The only tryptophan in ParE, a plasmid stabilization system protein from Bacillota, sits on a helix beside a cluster of aspartates. The site considered here ran from that helix across the hydrophobic face of a second helix to a strand bearing basic side chains. The binder was a nanobody, numbered sequentially along its chain rather than by an antibody scheme. All structures and binding effects described here were inferred by computation, not observed.

Target sequence: MEYKIRFTPIAQGDMDDVWDEVFEASKNKEKTKNYVQEFIKEIIKKKEFPKSGIKIEYDGVFTGIYSVNYKAYKAFYRINEEYVEVLRILHSKQDYMKFIFSDEK

Starting nanobody: EVQLVESGGGLVQPGGSLRLSCTASGMINVIYIIGWYRQAPGNQRELAATINFIREIDYADSVKGRFTISRDKNTVYLQMNSLKPEDTAVYYCHLGLRDDPDDSTPYWGQGTQVTVSS

At the outset, the nanobody's CDR1 lay against target F7, Q12, I40 and I44, while CDR2 reached D16, W19, D20, K33 and Q37. CDR3 met the strand at K4 and R6. Each variant was compared with the baseline, the best design up to that point.

The first variant, I28T in CDR1, scored above the starting design and became the baseline. Threonine kept the backbone hydrogen bond with target F7 but rested against R6 instead of Q12. The pose shifted, bringing binder M27 and V30 to Q12 while M27 and N29 left R6. The smaller side chain may have let the loop settle differently.

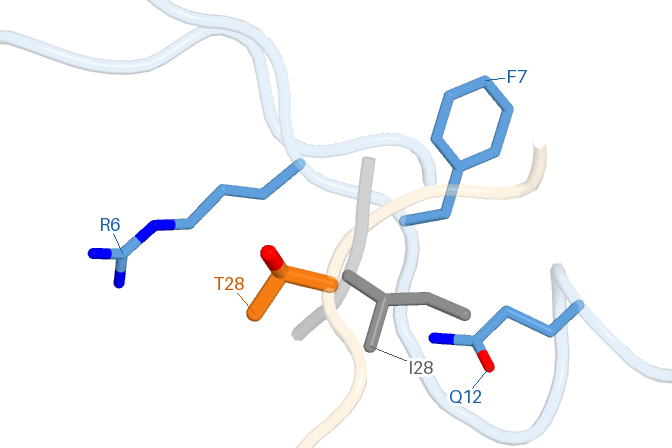
I28T near target R6, F7 and Q12, with the old side chain gray, the new one orange and target residues blue. Dashes in these pictures mark polar contacts in a single prediction; a bond that most other predictions lack is treated as absent in the text.

For F53Y in CDR2, the predicted effect was positive, and the mutation was kept. Both rings lay against target Q37 and I40, so the contacts did not explain the gain, although a hydroxyl is chemically reasonable beside a glutamine.

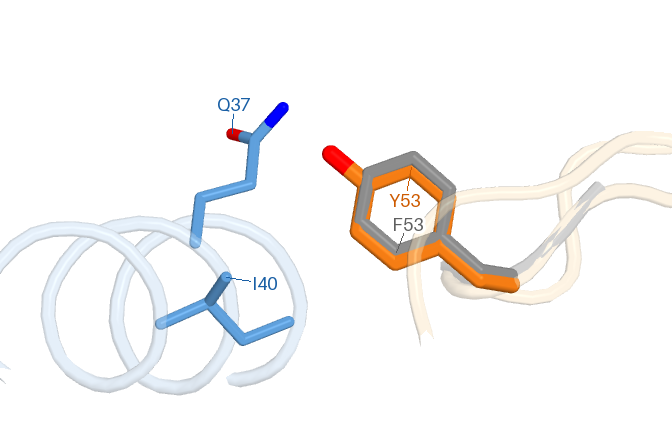
F53Y beside target Q37 and I40.

G26Q and V30P in CDR1, combined with R98I in CDR3, scored above the baseline, and all three were carried forward. Binder position 30 gave up Q12 and now nestled among target I5, F7, I40 and I44, a hydrophobic patch suited to proline's compact ring. Positions 26 and 98 had no lasting contact before or after. Elsewhere, T28 left R6, but hydrogen bonds formed from the N29 backbone to Q12 and from Y53 to Q37, and D99 gained a salt bridge with R6. No single mutation could be credited.

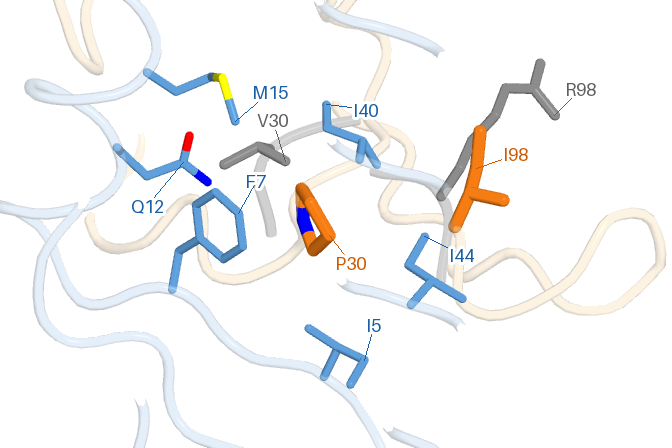
V30P and R98I, with target I5, F7, Q12, M15, I40 and I44.

D99F in CDR3 had a strongly negative predicted effect. The aspartate had formed salt bridges with target K4 and R6 and a backbone hydrogen bond to K47. Phenylalanine, lacking a charge to pair with them, found no stable partner, and binder P30 also lost I44.

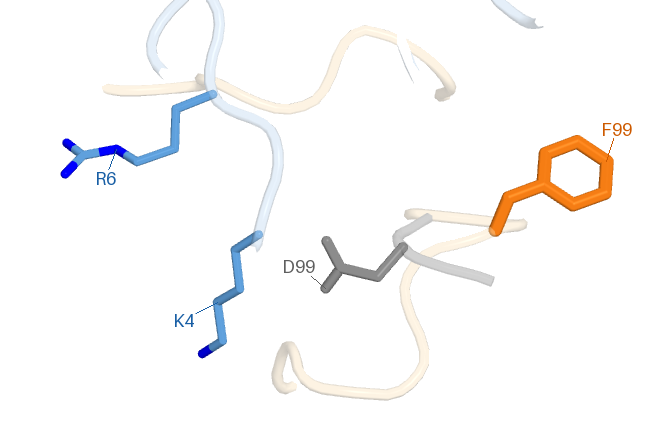
D99F near target K4 and R6.

A variant joining M27L and I31L in CDR1 with I54K in CDR2 scored far below the baseline. No reliable pose emerged, so there were no new contacts to read. Previously, the M27 backbone had bonded to target Q12, I31 had covered I40 and I44, and I54 had leaned on K33, V36 and Q37. A lysine beside K33 might be repelled, but either leucine could also have contributed.

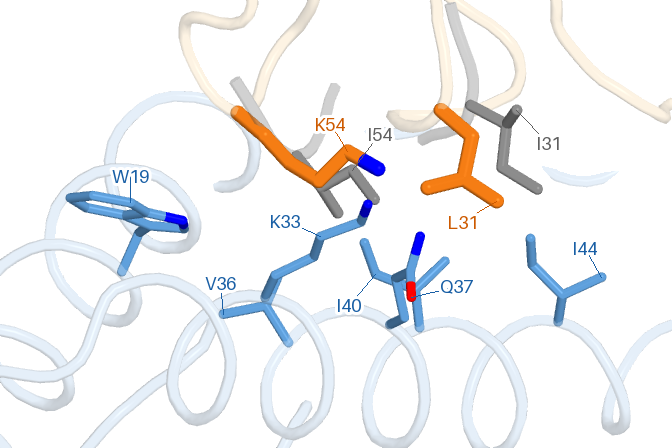
I54K and I31L, with target W19, K33, V36, Q37, I40 and I44.

With D99Y, the predicted effect was negative. Tyrosine found hydrophobic contact with target I5 and I44, which apparently could not make up for the lost salt bridges and the bond to K47.

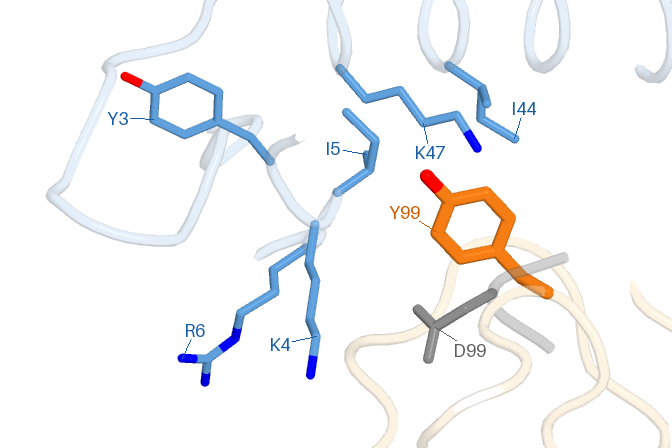
D99Y among target Y3, K4, I5, R6, I44 and K47.

E56D in CDR2 scored about level with the baseline and was not adopted. The shorter acid stayed against target K33 and added a salt bridge to it. A new charge pair does not always pay, perhaps because it competes with water.

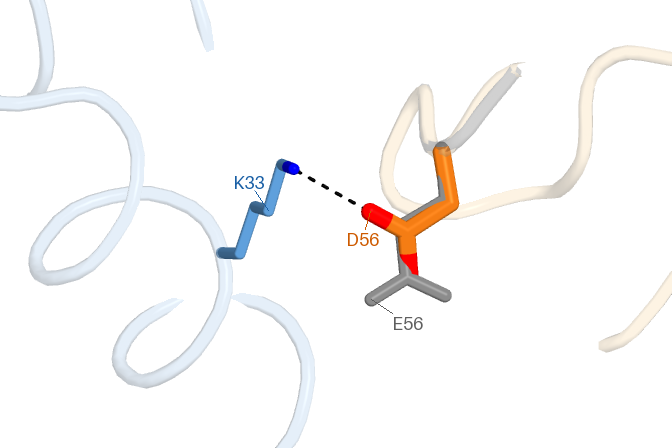
E56D beside target K33.

Together, Y53T and R55I in CDR2 and D100Q in CDR3 scored far below the baseline. R55 had bridged to target D16 and D20, bonded to the D16 backbone and lain against W19, whereas isoleucine held none of these. The pose moved, with position 53 going from Q37 and I40 to W19, and position 100 from its K47 salt bridge to Q37. CDR1 lost hydrogen bonds to F7 and Q12. Removing the arginine was a plausible cause, though it was not isolated.

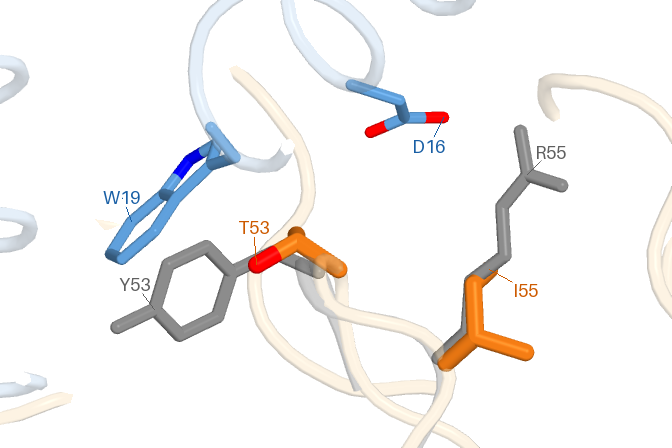
R55I and Y53T near target D16 and W19, with the old binder laid onto the new pose.

The predicted effect of N29Q in CDR1 was strongly negative. One extra methylene replaced the backbone hydrogen bond to target Q12 with packing on I5 and a bond to its backbone. Binder P30 was displaced from I5, I40 and I44 toward Q12 and M15, suggesting that the new bond came at the expense of the loop's hydrophobic seat.

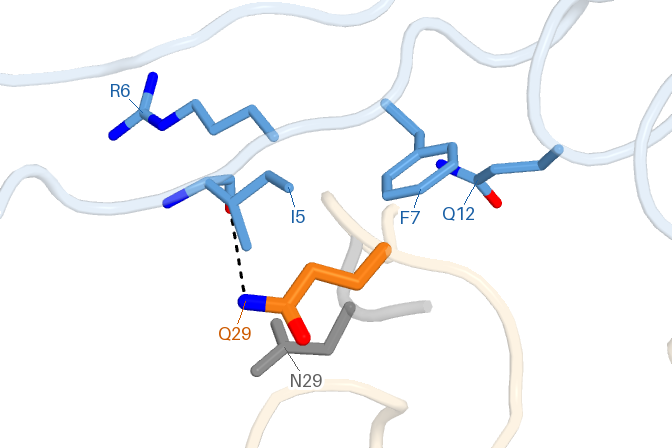
N29Q with target I5, R6, F7 and Q12.

P30I, E56D and D99N, spanning all three CDRs, scored below the baseline. Isoleucine kept target F7 and I40 but exchanged I5 and I44 for M15. N99 lost the salt bridges and only grazed K47, while D56 again paired with K33. Since E56D alone had been neutral, the other two mutations were the likelier causes.

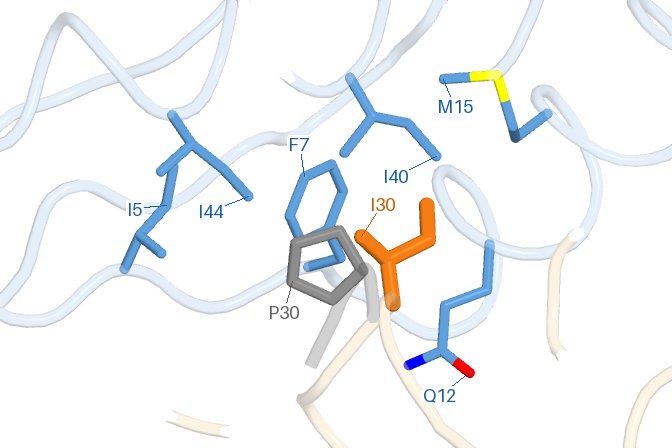
P30I among target I5, F7, Q12, M15, I40 and I44.

D100N in CDR3 had a negative predicted effect. The aspartate had sat near the like charge of target E2 but formed a salt bridge with K47. The neutral amide made no steady contact, and neighboring D99 lost R6. The attraction seems to have outweighed the repulsion.

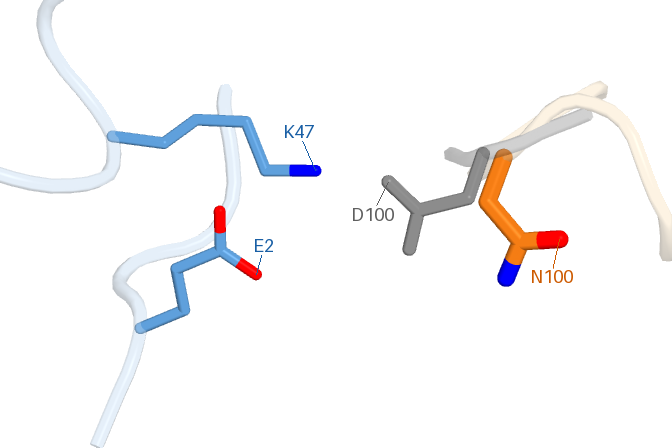
D100N near target E2 and K47.

On its own, P30M scored far below the baseline. Methionine touched target F7, Q12, M15 and I40 but missed I5 and I44, and binder D99 lost its links to R6 and K47. Hydrophobicity was evidently not enough, and proline's small size and constrained backbone may have helped position both loops.

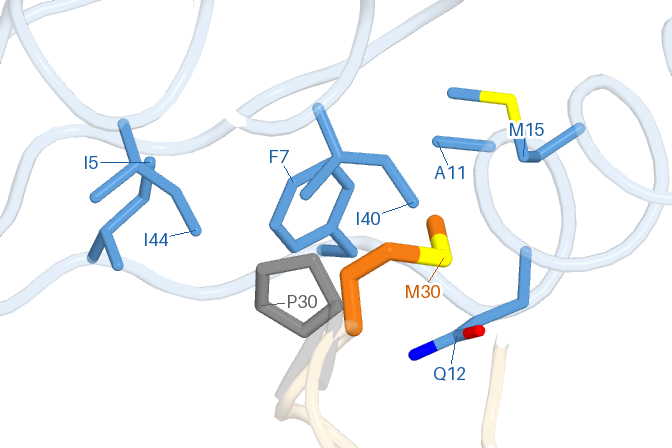
P30M among target I5, F7, A11, Q12, M15, I40 and I44.

For D99T, the predicted effect was negative. Threonine preserved the backbone hydrogen bond to target K47 but not the salt bridges to K4 and R6, which pointed to the charge itself as valuable.

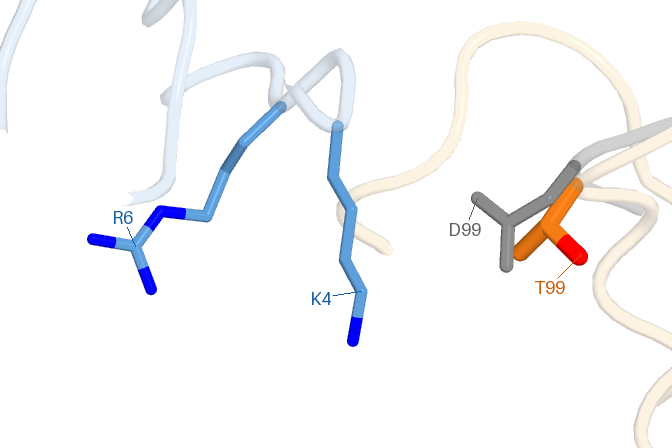
D99T near target K4 and R6.

The combination of T28L, N29V and Y53T scored far below the baseline. L28 lay against target R6 without the backbone bond to F7, V29 only brushed I5, F7 and Q12, and T53 lost Q37 and scarcely reached I40. The M27 bond to Q12 and the D99 bridge to R6 also went. Several specific polar contacts had been traded for loose packing, and the blame could not be apportioned.

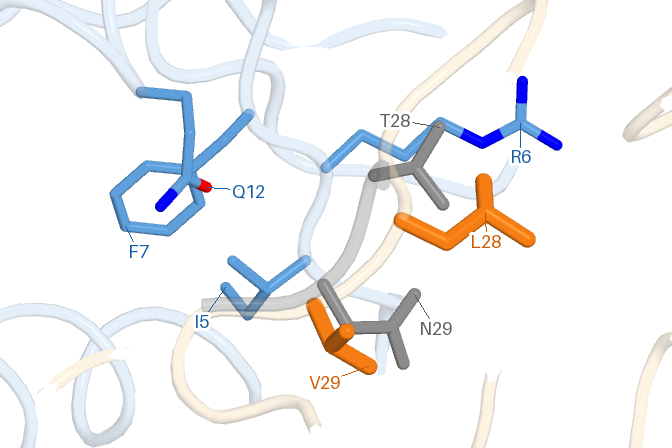
T28L and N29V with target I5, R6, F7 and Q12.

Three CDR1 mutations, M27Q, T28I and P30L, had a strongly negative predicted effect. Q27 left target Q12 for T8 and P9, the position 28 backbone bonded to Q12 instead of F7, and L30 retained only F7 from the hydrophobic patch. Binder N29, Y53 and D99 lost polar contacts too, as if the loop had slipped out of register and disturbed its neighbors.

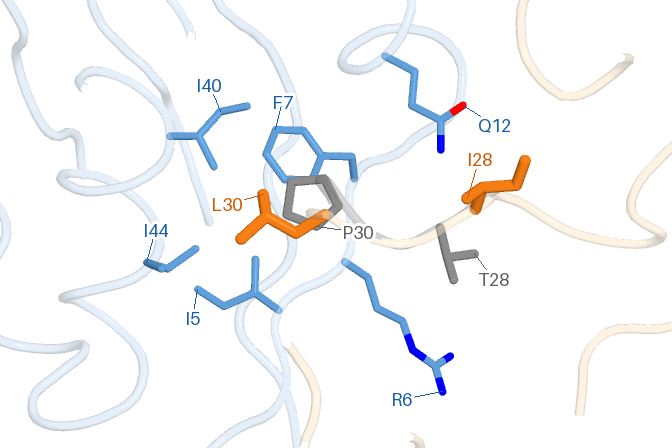
P30L and T28I with target I5, R6, F7, Q12, I40 and I44.

N29I and Y32F in CDR1, made with R55L in CDR2, scored far below the baseline. The complex could not be modelled with confidence. Y32 had only skimmed target Q12, whereas N29 had bonded to it through the backbone and R55 had engaged D16, W19 and D20. Leucine cannot pair with those acids, but its share of the loss remained unknown.

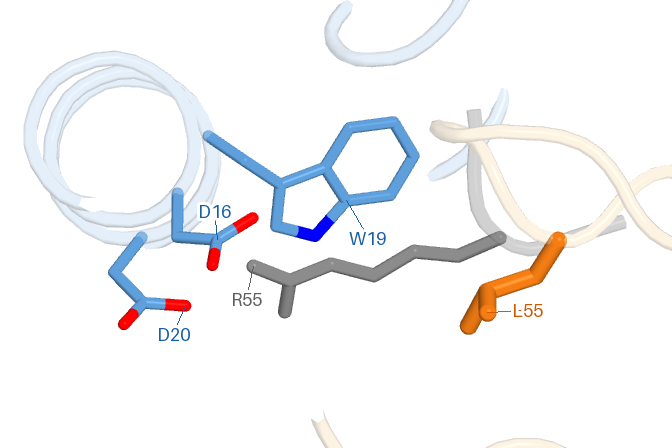
R55L near target D16, W19 and D20.

D99V produced a strongly negative predicted effect. Valine held none of the aspartate's contacts with target K4, R6 or K47. Like the other uncharged replacements here, it offered the basic strand no countercharge.

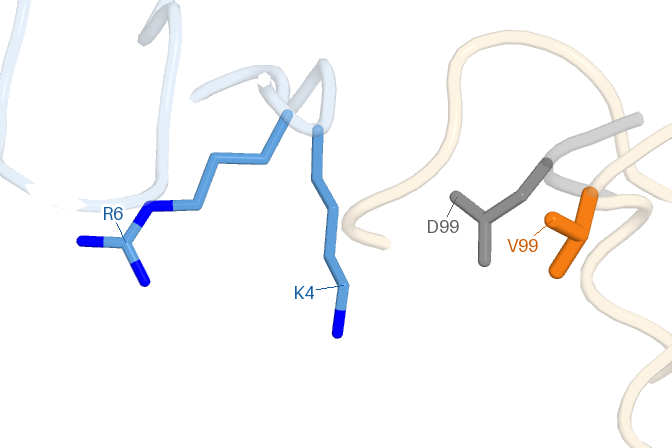
D99V near target K4 and R6.

N29S in CDR1, with I54Y and E56S in CDR2, scored far below the baseline. S29 lost the bond to target Q12 and made only glancing contact with it and F7. Y54 kept K33 but swapped V36 and Q37 for W19, and S56 left K33, barely reaching target K29. Binder P30 lost I5 and I44, and D99 lost R6, so the damage extended beyond the mutated residues.

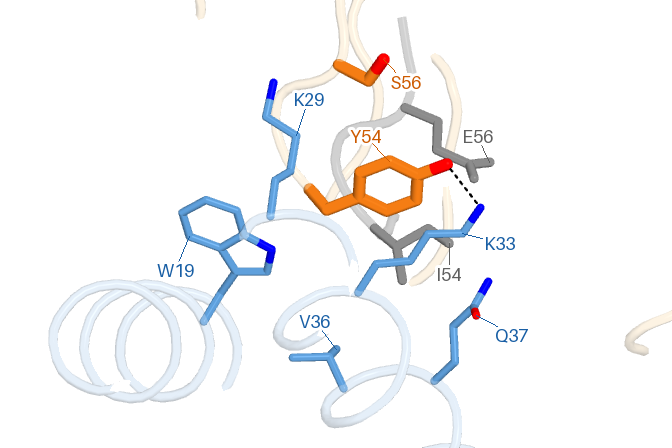
I54Y and E56S with target W19, K29, K33, V36 and Q37.

The best design overall carried G26Q, I28T, V30P, F53Y and R98I. It scored far above the starting nanobody and had a confidently predicted interface.

Final nanobody: EVQLVESGGGLVQPGGSLRLSCTASQMTNPIYIIGWYRQAPGNQRELAATINYIREIDYADSVKGRFTISRDKNTVYLQMNSLKPEDTAVYYCHLGLIDDPDDSTPYWGQGTQVTVSS

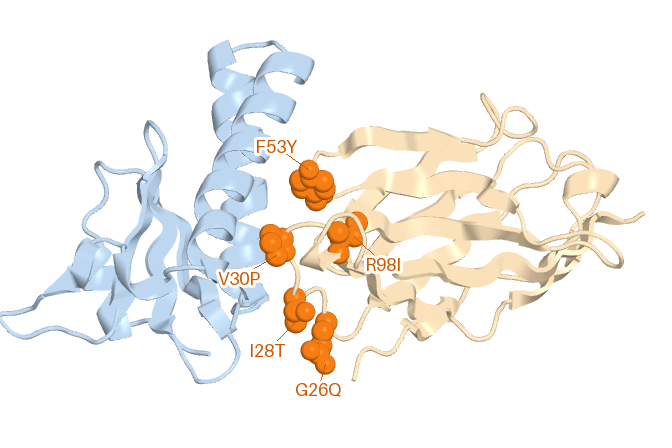
The whole final complex, with the target pale blue, the binder pale orange and side chains that differ from the start as orange spheres.

Against this face of ParE, the predictions favored a compact hydrophobic core flanked by matched charges. In CDR1, that meant P30 among target I5, F7, I40 and I44, with I31 alongside, and a T28 and N29 stretch whose backbone bonded to F7 and Q12, joined by M27 at Q12. In CDR2, they favored tyrosine at 53 against Q37 and I40, while either acid served at 56 beside K33. The best design also retained I54 against V36, R55 at D16, W19 and D20, and framework R71 at D16, although none was tested alone. In CDR3, the predictions favored aspartates at 99 and 100, facing K4, R6 and K47. They argued against neutralizing those acids, lengthening N29 or placing a longer side chain at 30 and, less certainly, against a hydrophobic replacement for R55.